Client: The site on my target, UniProt B3QQE0, mixes exposed hydrophobic side chains with lysines, arginine and acids. How can a nanobody cover the greasy parts without burying unpaired charges?

The target is: MKINLDRTSSGFCIGVQGTIHVAEEKLNQSGELYCLGDVVHNEVEVKRLEALGMETIDIPAFEELRDAEVLIRAHGEPPSTYETARRNNLAITDTTCPVVAKLQKTAKMLHQLGYQVIIYGKKIHPEVIGINGQCNDEGVVIKHPDLSDEAEIAPLDLGRKTALISQTTMDVPGFYELKKNLEKLFAEHGHRNPGTKSGEWMAVRDIDITSEKTGGRAMPELVYKDTICRQVSSRNGKLRDFALANDCIVFAAGRKSSNGQVLYSICKDANPHSYFIEDVDEIQPEWFVGENGKPVESVGICGATSTPMWLLEKVANYIGKTFGDDSGNPDA

The starting nanobody is: EVQLVESGGGVVQPGRSLRLSCAASGFTFSSYTMHWVRQAPGKGLEWIGWIYRSGSTFYNPSLKSLVTISRDDSTNTLYLQMNSLRAEDTAIYYCARVHLKDTGDAFDYWGKGTLVTVSS

Here is the predicted structure of the unmutated complex.
């Protein structure tokens, strides 16, 4: 039984790597660090860092905290978090992923230009809360690209100039499906960019949004920007190929990881013998037995952008030691 | 308009240190994560590291012992300190506000670069 570990399209994205690195350095220096919310959507990794002295706090605890150091995780925070930190004399170690920080500024500028901002994303996700905070919480969050959730679309003002952006961890096909459905919805209401019969919205660039000389004064009524992170979107095709190349797949992620759910669904679609775990204790022996009663010939091990590589290596070593003699060294 | 101007490049002997500067204007420097990248002759872009708004740093693991990134928000200046320079560190060094991996736009905010040549 050959064990293949996906080292190229699995494990922390560079934004999460930065957050974890800074957290570890702070913990090595002082032995203590507050983190607002789970540092990453992976409970195994959170517990590891808590064992080093990190304390995860929620908003109520953060509002009571005084004269302390608090880590802002890769997902970012709304402006109100930074205001509370100033009021409470907190030292903020801000590790907001650069991609998320850029998206927050995009959202703020679109809102300041008078756009109704639509956010493709999950309303309760920390990243969306941070993005919407830049829009004074007036952004319309849509999770279902087919517009099937009436409660999601009820806040829309179909006559207002409008901009579509996305949470960085959403799927690209869903974003463009939403764009197409919004184009139809607004056009049916009689709202189109001038000179378009199809009601298409205009793609905009950072320079159009952020430039003083071109900053929105000439931008059309209906615009969009694909703000999905390349670290996220580039993994889908590679992961599908990986899943197809193995007899079974063990996918390790935190169940709260949005990216984890997307990537697991890709694995499962490509290979029905795909199995989701958070840690090695969830592994079942029957996963490695083919329909002929013999061991499967290959096992692929992969994970999400919130999955530490050390956990993927732990999974590979566990499977190799427990179920296979020919896999004493996980595939590098 | 956004401007990033690198300086401090030149010819330097192996084993020596060099400090590069990047002067920023046309935006609120203190509110951005800032990056250093380099391009060796005939190679693709290599990310060196970034510095968060809070001043914390994160480096390419292969370079972390050789480089230090710092910022001075009062002068809108980004710095790259490089130590124990080797011939393979010969490259054009760029500071950036937005790196290529996270943008779908045709335009990035980069400096024109400063050439560092490590030669005996």
């Amino acid at each position: 039984m050959k064990i293949n570990l996906d080292r190229t399209s699995s494990g922390f994205c560079i934004g999460v790597q930065g957050t974890i690195h800074v957290a570890e350095e702070k913990l090595n220096q002082s032995g203590e660090l507050y983190c607002l919310g789970d540092v990453v959507h992976n409970e195994v990794e959170v517990k590891r860092l808590e064992a080093l002295g990190m304390e995860t706090i929620d908003i109520p605890a953060f509002e009571e905290l005084r004269d302390a150091e608090v880590l802002i995780r890769a997902h970012g925070e709304p402006p109100s978090t930074y205001e509370t930190a100033r009021r409470n004399n907190l030292a903020i170690t801000d590790t907001t992923c650069p991609v998320v920080a850029k998206l927050q500024k995009t959202a703020k500028m679109l809102h300041q230009l008078g756009y109704q901002v639509i956010i493709y994303g999950k309303k309760i996700h920390p990243e969306v809360i941070g993005i919407n905070g830049q829009c004074n919480d007036e952004g319309v969050v849509i999770k279902h690209p087919d517009l099937s959730d009436e409660a999601e679309i009820a806040p829309l003002d179909l006559g207002r100039k409008t901009a579509l952006i996305s949470q960085t961890t959403m799927d690209v096909p869903g974003f463009y499906e939403l764009k197409k459905n919004l184009e139809k919805l607004f056009a049916e209401h009689g709202h189109r960019n001038p000179g378009t019969k199809s009601g298409e919205w205009m793609a905009v660039r950072d320079i159009d949004i952020t430039s003083e000389k071109t900053g929105g004064r000439a931008m059309p009524e209906l615009v969009y920007k694909d703000t999905i992170c390349r670290q996220v979107s580039s993994r889908n095709g590679k992961l599908r190929d990986f899943a197809l190349a193995n007899d079974c797949i063990v996918f390790a992620a935190g169940r709260k990881s949005s990216n984890g759910q997307v990537l697991y669904s890709i694995c499962k679609d490509a290979n029905p013998h795909s199995y989701f775990i958070e840690d090695v204790d969830e592994i079942q022996p029957e996963w490695f037995v083919g329909e002929n009663g013999k061991p499967v010939e290959s096992v692929g091990i992969c994970g999400a952008t919130s999955t530490p590589m050390w956990l993927l290596e732990k999974v590979a070593n566990y499977i190799g030691k427990t179920f296979g003699d020919d896999s004493g060294n996980p595939d590098a | 308009e956004v401007q990033l101007v690198e300086s401090g490049g030149g010819v330097v002997q192996p084993g020596r240190s060099l400090r590069l500067s990047c002067a920023a204007s046309g935006f609120t420097f203190s509110s951005y994560t800032m990056h250093w990248v380099r391009q060796a002759p005939g190679k693709g872009l290599e990310w060196i590291g970034w510095i968060y708004r809070s001043g914390s740093t994160f480096y390419n693991p292969s370079l972390k012992s050789l480089v230090t990134i710092s910022r001075d928000d009062s002068t809108n200046t980004l710095y790259l300190q490089m130590n124990s320079l080797r011939a393979e560190d010969t490259a054009i060094y760029y500071c950036a506000r937005v790196h290529l991996k996270d943008t779908g736009d045709a335009f990035d905010y980069w400096g024109k670069g400063t050439l560092v040549t490590v030669s005996s």

Consultant: Every structure and binding effect here comes from computation rather than experiment. Numbering runs sequentially along each chain, without an antibody scheme.

Initially, binder W47, W50 and F58 surround target I14, and binder R53 pairs with target D94. CDR1 meets target P98 and K105, while CDR3 reaches target V99, K102 and K225.

Client: What does T33Y+D102S do, in CDR1 and CDR3?

Consultant: It ranks far worse, so the start remains the working design. Binder T33 originally rests against target P98, and binder D102 against target V99. The edited nanobody cannot be placed reliably. Tyrosine may be too bulky there, but neither edit can be blamed separately.

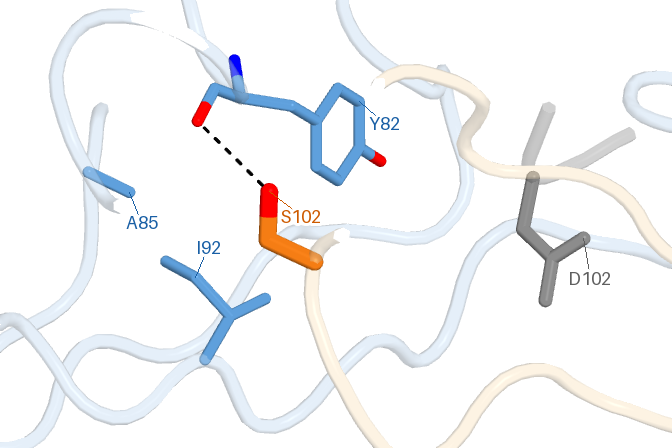
D102S near target Y82, A85 and I92, with the old binder overlaid on the new pose (old side chain gray, new orange, target residues blue). Dashes in these pictures mark polar contacts in a single prediction; some don't hold up in repeat predictions, and the text doesn't count them.

Client: And T103Y, in CDR3?

Consultant: The ranking hardly moves, and the edit is dropped. Binder T103 only grazes target K102 and R230, whereas tyrosine lies against target V99, K102 and T227. CDR1 and CDR2 lose some contacts, which may offset the added coverage.

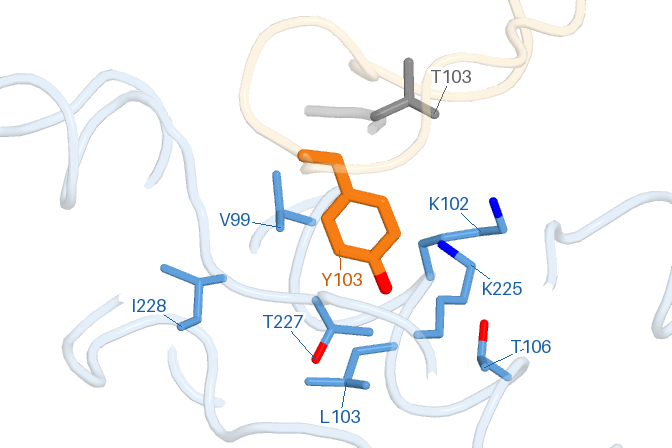
T103Y with target V99, K102 and T227.

Client: How about L100F+K101S+D102E, in the same loop?

Consultant: The calculation is indifferent, so the working design stays. Neither leucine nor phenylalanine at binder position 100 engages steadily, and serine gives up lysine's faint touch on target R230. Glutamate meets target V99 just as aspartate does.

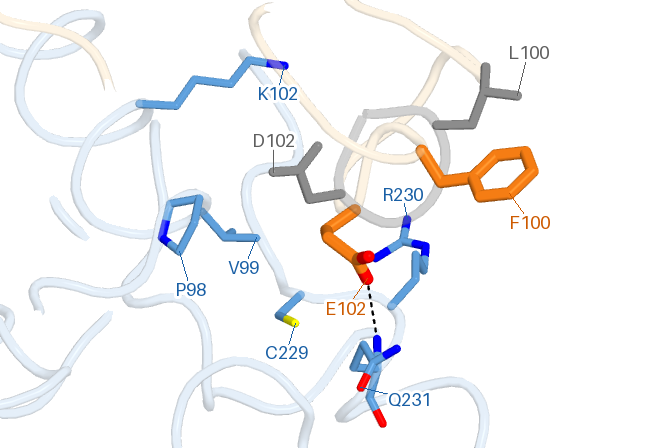
D102E and L100F with target V99, K102 and R230.

Client: What about G104S, also in CDR3?

Consultant: The modelled interaction gets stronger, and G104S enters the working design. Glycine has no lasting contact, while serine brushes target D226, and binder D102 gains a salt bridge to target K102. Serine is less flexible, so it may act by shaping the loop.

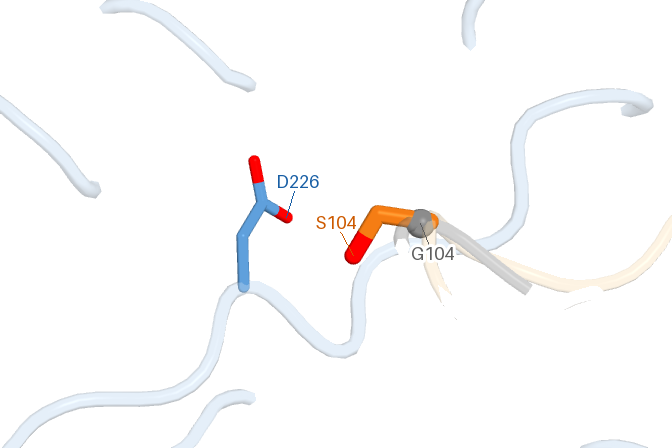
G104S beside target D226.

Client: What comes of S54H+H99V, in CDR2 and CDR3?

Consultant: It ranks level with the working design and is set aside. Histidine stays against target D94 but loses serine's hydrogen bond to that backbone and its contact with target T93. Valine abandons target I14. New contacts between CDR3 and target V99 and R230 may compensate.

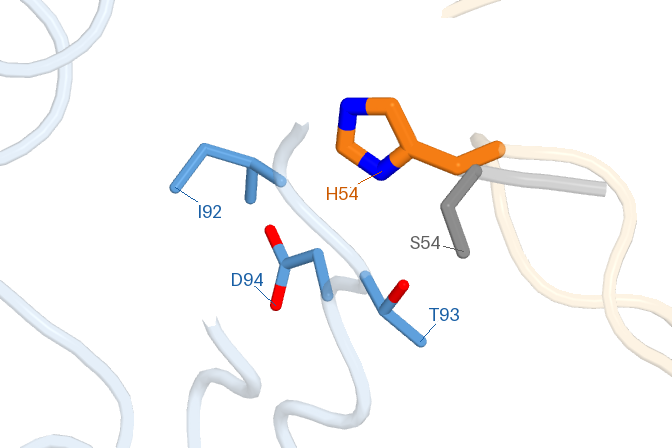
S54H with target I92, T93 and D94.

Client: Suppose CDR3 takes an acid, with V98D?

Consultant: The modelled interaction is essentially unchanged, so valine stays. Its packing against target K102 gives way to a salt bridge with target K105, while binder D102 loses its bridge to target K102. That looks like an even trade.

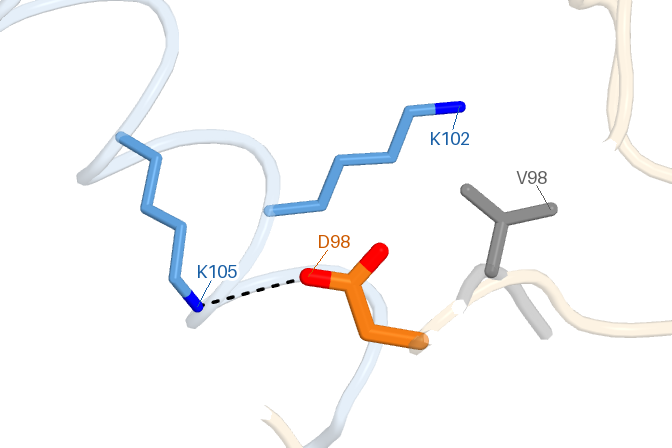
V98D with target K102 and K105.

Client: And removing an acid, with D102G?

Consultant: That is computed to be unfavorable and is not kept. Aspartate packs and pairs with target K102, while glycine merely skims target Q231. The pose shifts, and binder D105 also loses its bridge to target K102. Other designs lose the binder D102 bridge without falling behind, so a looser loop may be the better explanation.

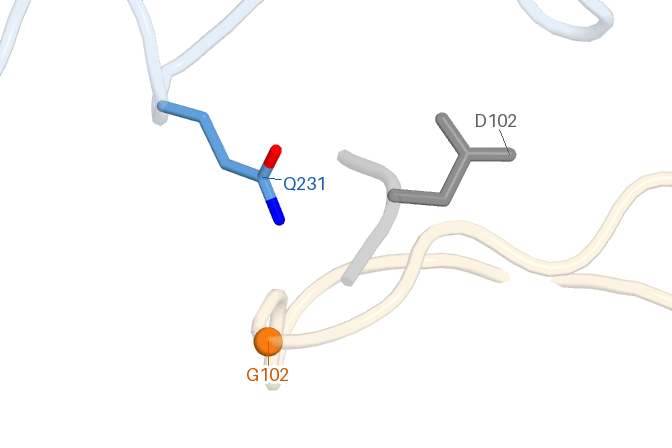
D102G near target Q231, with the old binder overlaid on the new pose.

Client: How does S31E+T103F+D105E fare, across CDR1 and CDR3?

Consultant: It ranks about the same, leaving the working design as it is. Binder E31 replaces hydrogen bonds to target K105 with a salt bridge, and phenylalanine finds no steady partner. Binder E105 loses aspartate's bridges to target K102 and K225 but escapes the like charge of target D206. These effects may cancel.

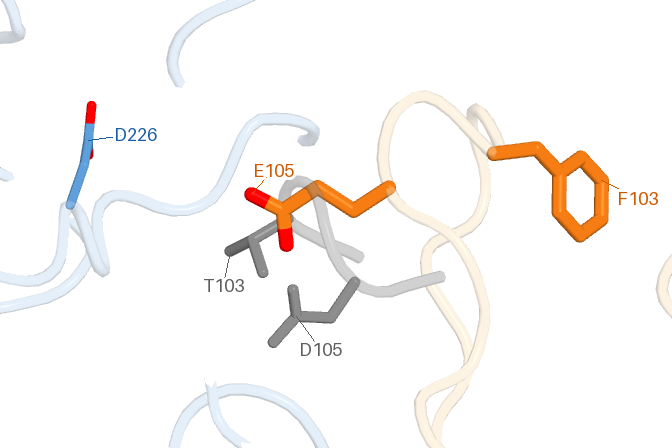
D105E and T103F near target D226, with the old binder overlaid on the new pose.

Client: What about H99Y+K101S+D102G, all in CDR3?

Consultant: The calculation slightly disfavors it, so it is dropped. Tyrosine loses histidine's contact with target I14, which binder S101 takes up. Both CDR3 bridges to target K102 vanish, as with D102G alone, though the cost cannot be assigned to one edit.

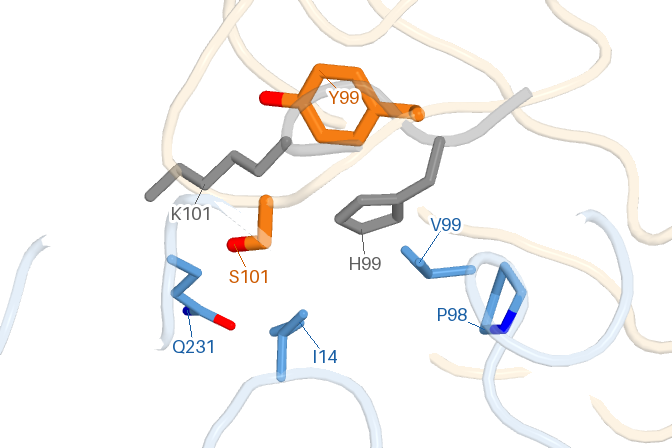
K101S and H99Y with target I14, P98, V99 and Q231.

Client: And V98D+H99Y+T103W in that loop?

Consultant: This design ranks better, and all three edits join G104S in the working design. Where threonine only brushes target I228 and C229, tryptophan spreads over target I14, P98, V99 and Q231. Binder D98 stays against target K102, which now pairs with binder D108 instead of binder D102 and D105. Binder Y99 leaves target I14.

A broad ring covering hydrophobic surface is a plausible cause, but no design isolates it. The earlier tyrosine and phenylalanine designs show no gain, so an aromatic ring at position 103 seems insufficient in itself.

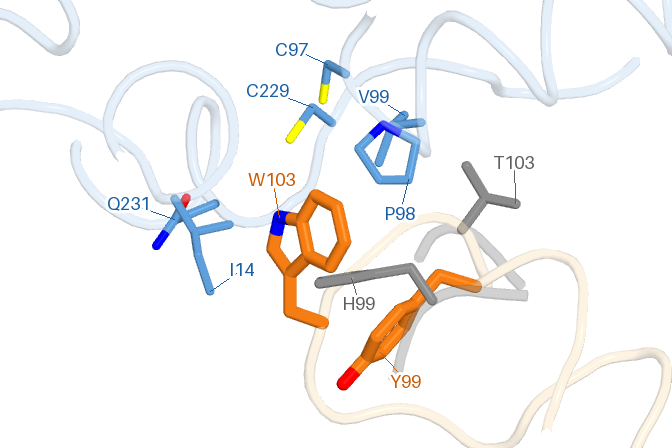
T103W and H99Y with target I14, P98, V99 and Q231, the old binder overlaid on the new pose.

Client: What does Y52H+L100D do, in CDR2 and CDR3?

Consultant: The modelled interaction gets much weaker, and neither edit is kept. Binder Y52 ordinarily sits against target V22 and T95, while binder L100 grazes target V99 and K102. No dependable arrangement emerges afterward. Shrinking the ring or putting charge near hydrophobic surface could each be responsible.

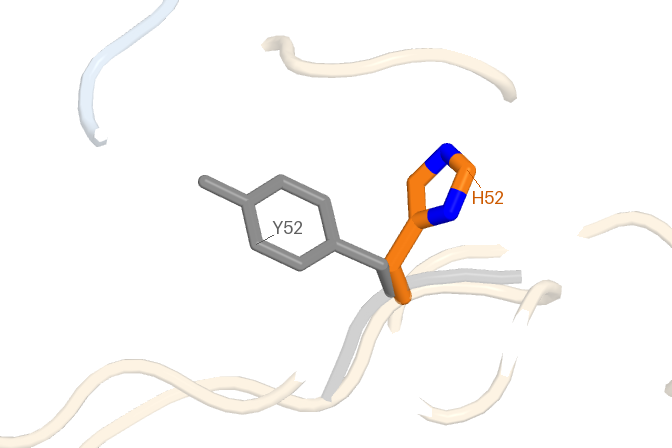
Y52H, with the old binder overlaid on the new pose and no target residue near enough to draw.

Client: How about S31E+D102G?

Consultant: There is no real change in rank, so the working design stands. Binder position 31 keeps its backbone hydrogen bond to target K105, which needs no particular side chain. Glycine loses aspartate's contact with target R230. It may be tolerated because that aspartate no longer bridges to target K102 in this version of the loop.

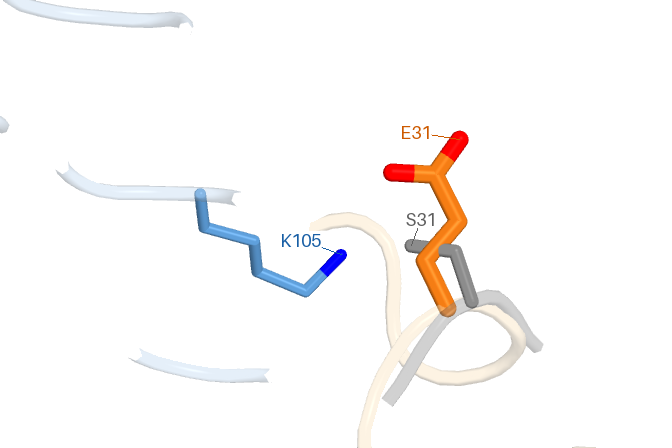
S31E beside target K105.

Client: And K101S alone?

Consultant: It is computed to be slightly favorable and is carried forward. Binder K101 sits close to another positive charge, target R230, whereas S101 forms a backbone-to-backbone hydrogen bond with that residue. Relief of repulsion is a likely reason. The earlier combinations containing K101S lack this clash to relieve, and show no gain.

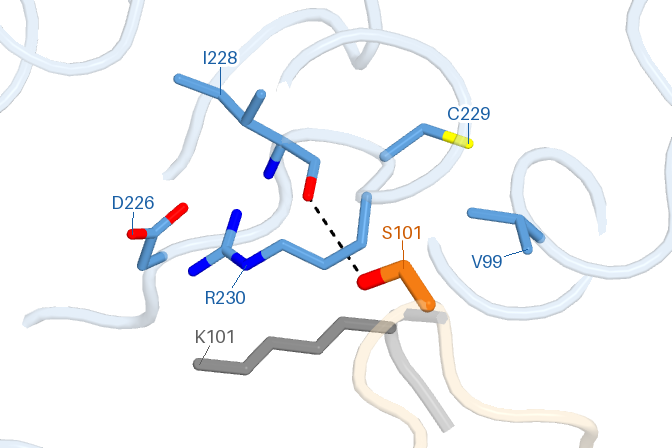
K101S with target I228, C229 and R230.

Client: What happens with S31Q+F58H, in CDR1 and CDR2?

Consultant: The calculation strongly disfavors it, and it is discarded. Beforehand, binder S31 bonds through its backbone to target K105, and binder F58 lies along target I14, Q17, G18 and H21. Afterward, the placement is too uncertain to read. Since designs with glutamate at position 31 hold their rank, I suspect the smaller, more polar histidine, though the edits are not separated.

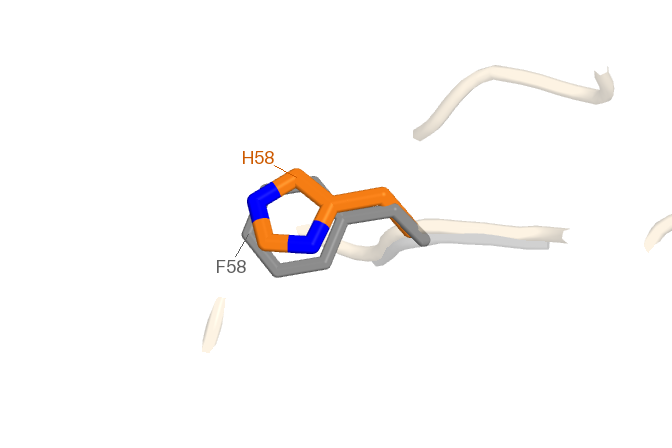
F58H, with the old binder overlaid on the new pose and no target residue within drawing range.

Client: Which design is best overall?

Consultant: The one with V98D+H99Y+K101S+T103W+G104S. It ranks far better than the start, and its predicted interface is moderately confident.

Its sequence is: EVQLVESGGGVVQPGRSLRLSCAASGFTFSSYTMHWVRQAPGKGLEWIGWIYRSGSTFYNPSLKSLVTISRDDSTNTLYLQMNSLRAEDTAIYYCARDYLSDWSDAFDYWGKGTLVTVSS

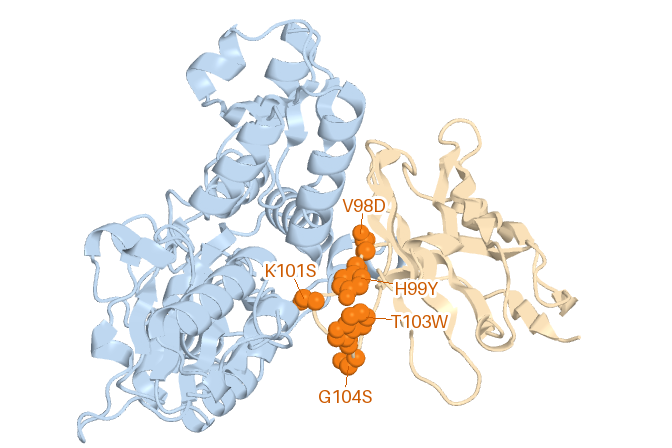
The final complex, with the target pale blue, the binder pale orange and side chains differing from the start as orange spheres.

Client: So what does this target want from a binder?

Consultant: The predictions favor aromatic cover: binder W47, W50 and F58 around target I14, and binder Y52 against target V22. Beside these, binder R53 supplies a positive charge and binder S54 a hydrogen bond for target D94. In CDR3, they favor serine at 104, neutral serine at 101 near target R230, and D98, Y99 and W103 as a set, with an acid available for target K102.

They argue against glycine at binder 102 while its aspartate pairs with that lysine. Bulk at binder 33 and histidine at 52 or 58 also look risky, although that evidence comes only from paired edits.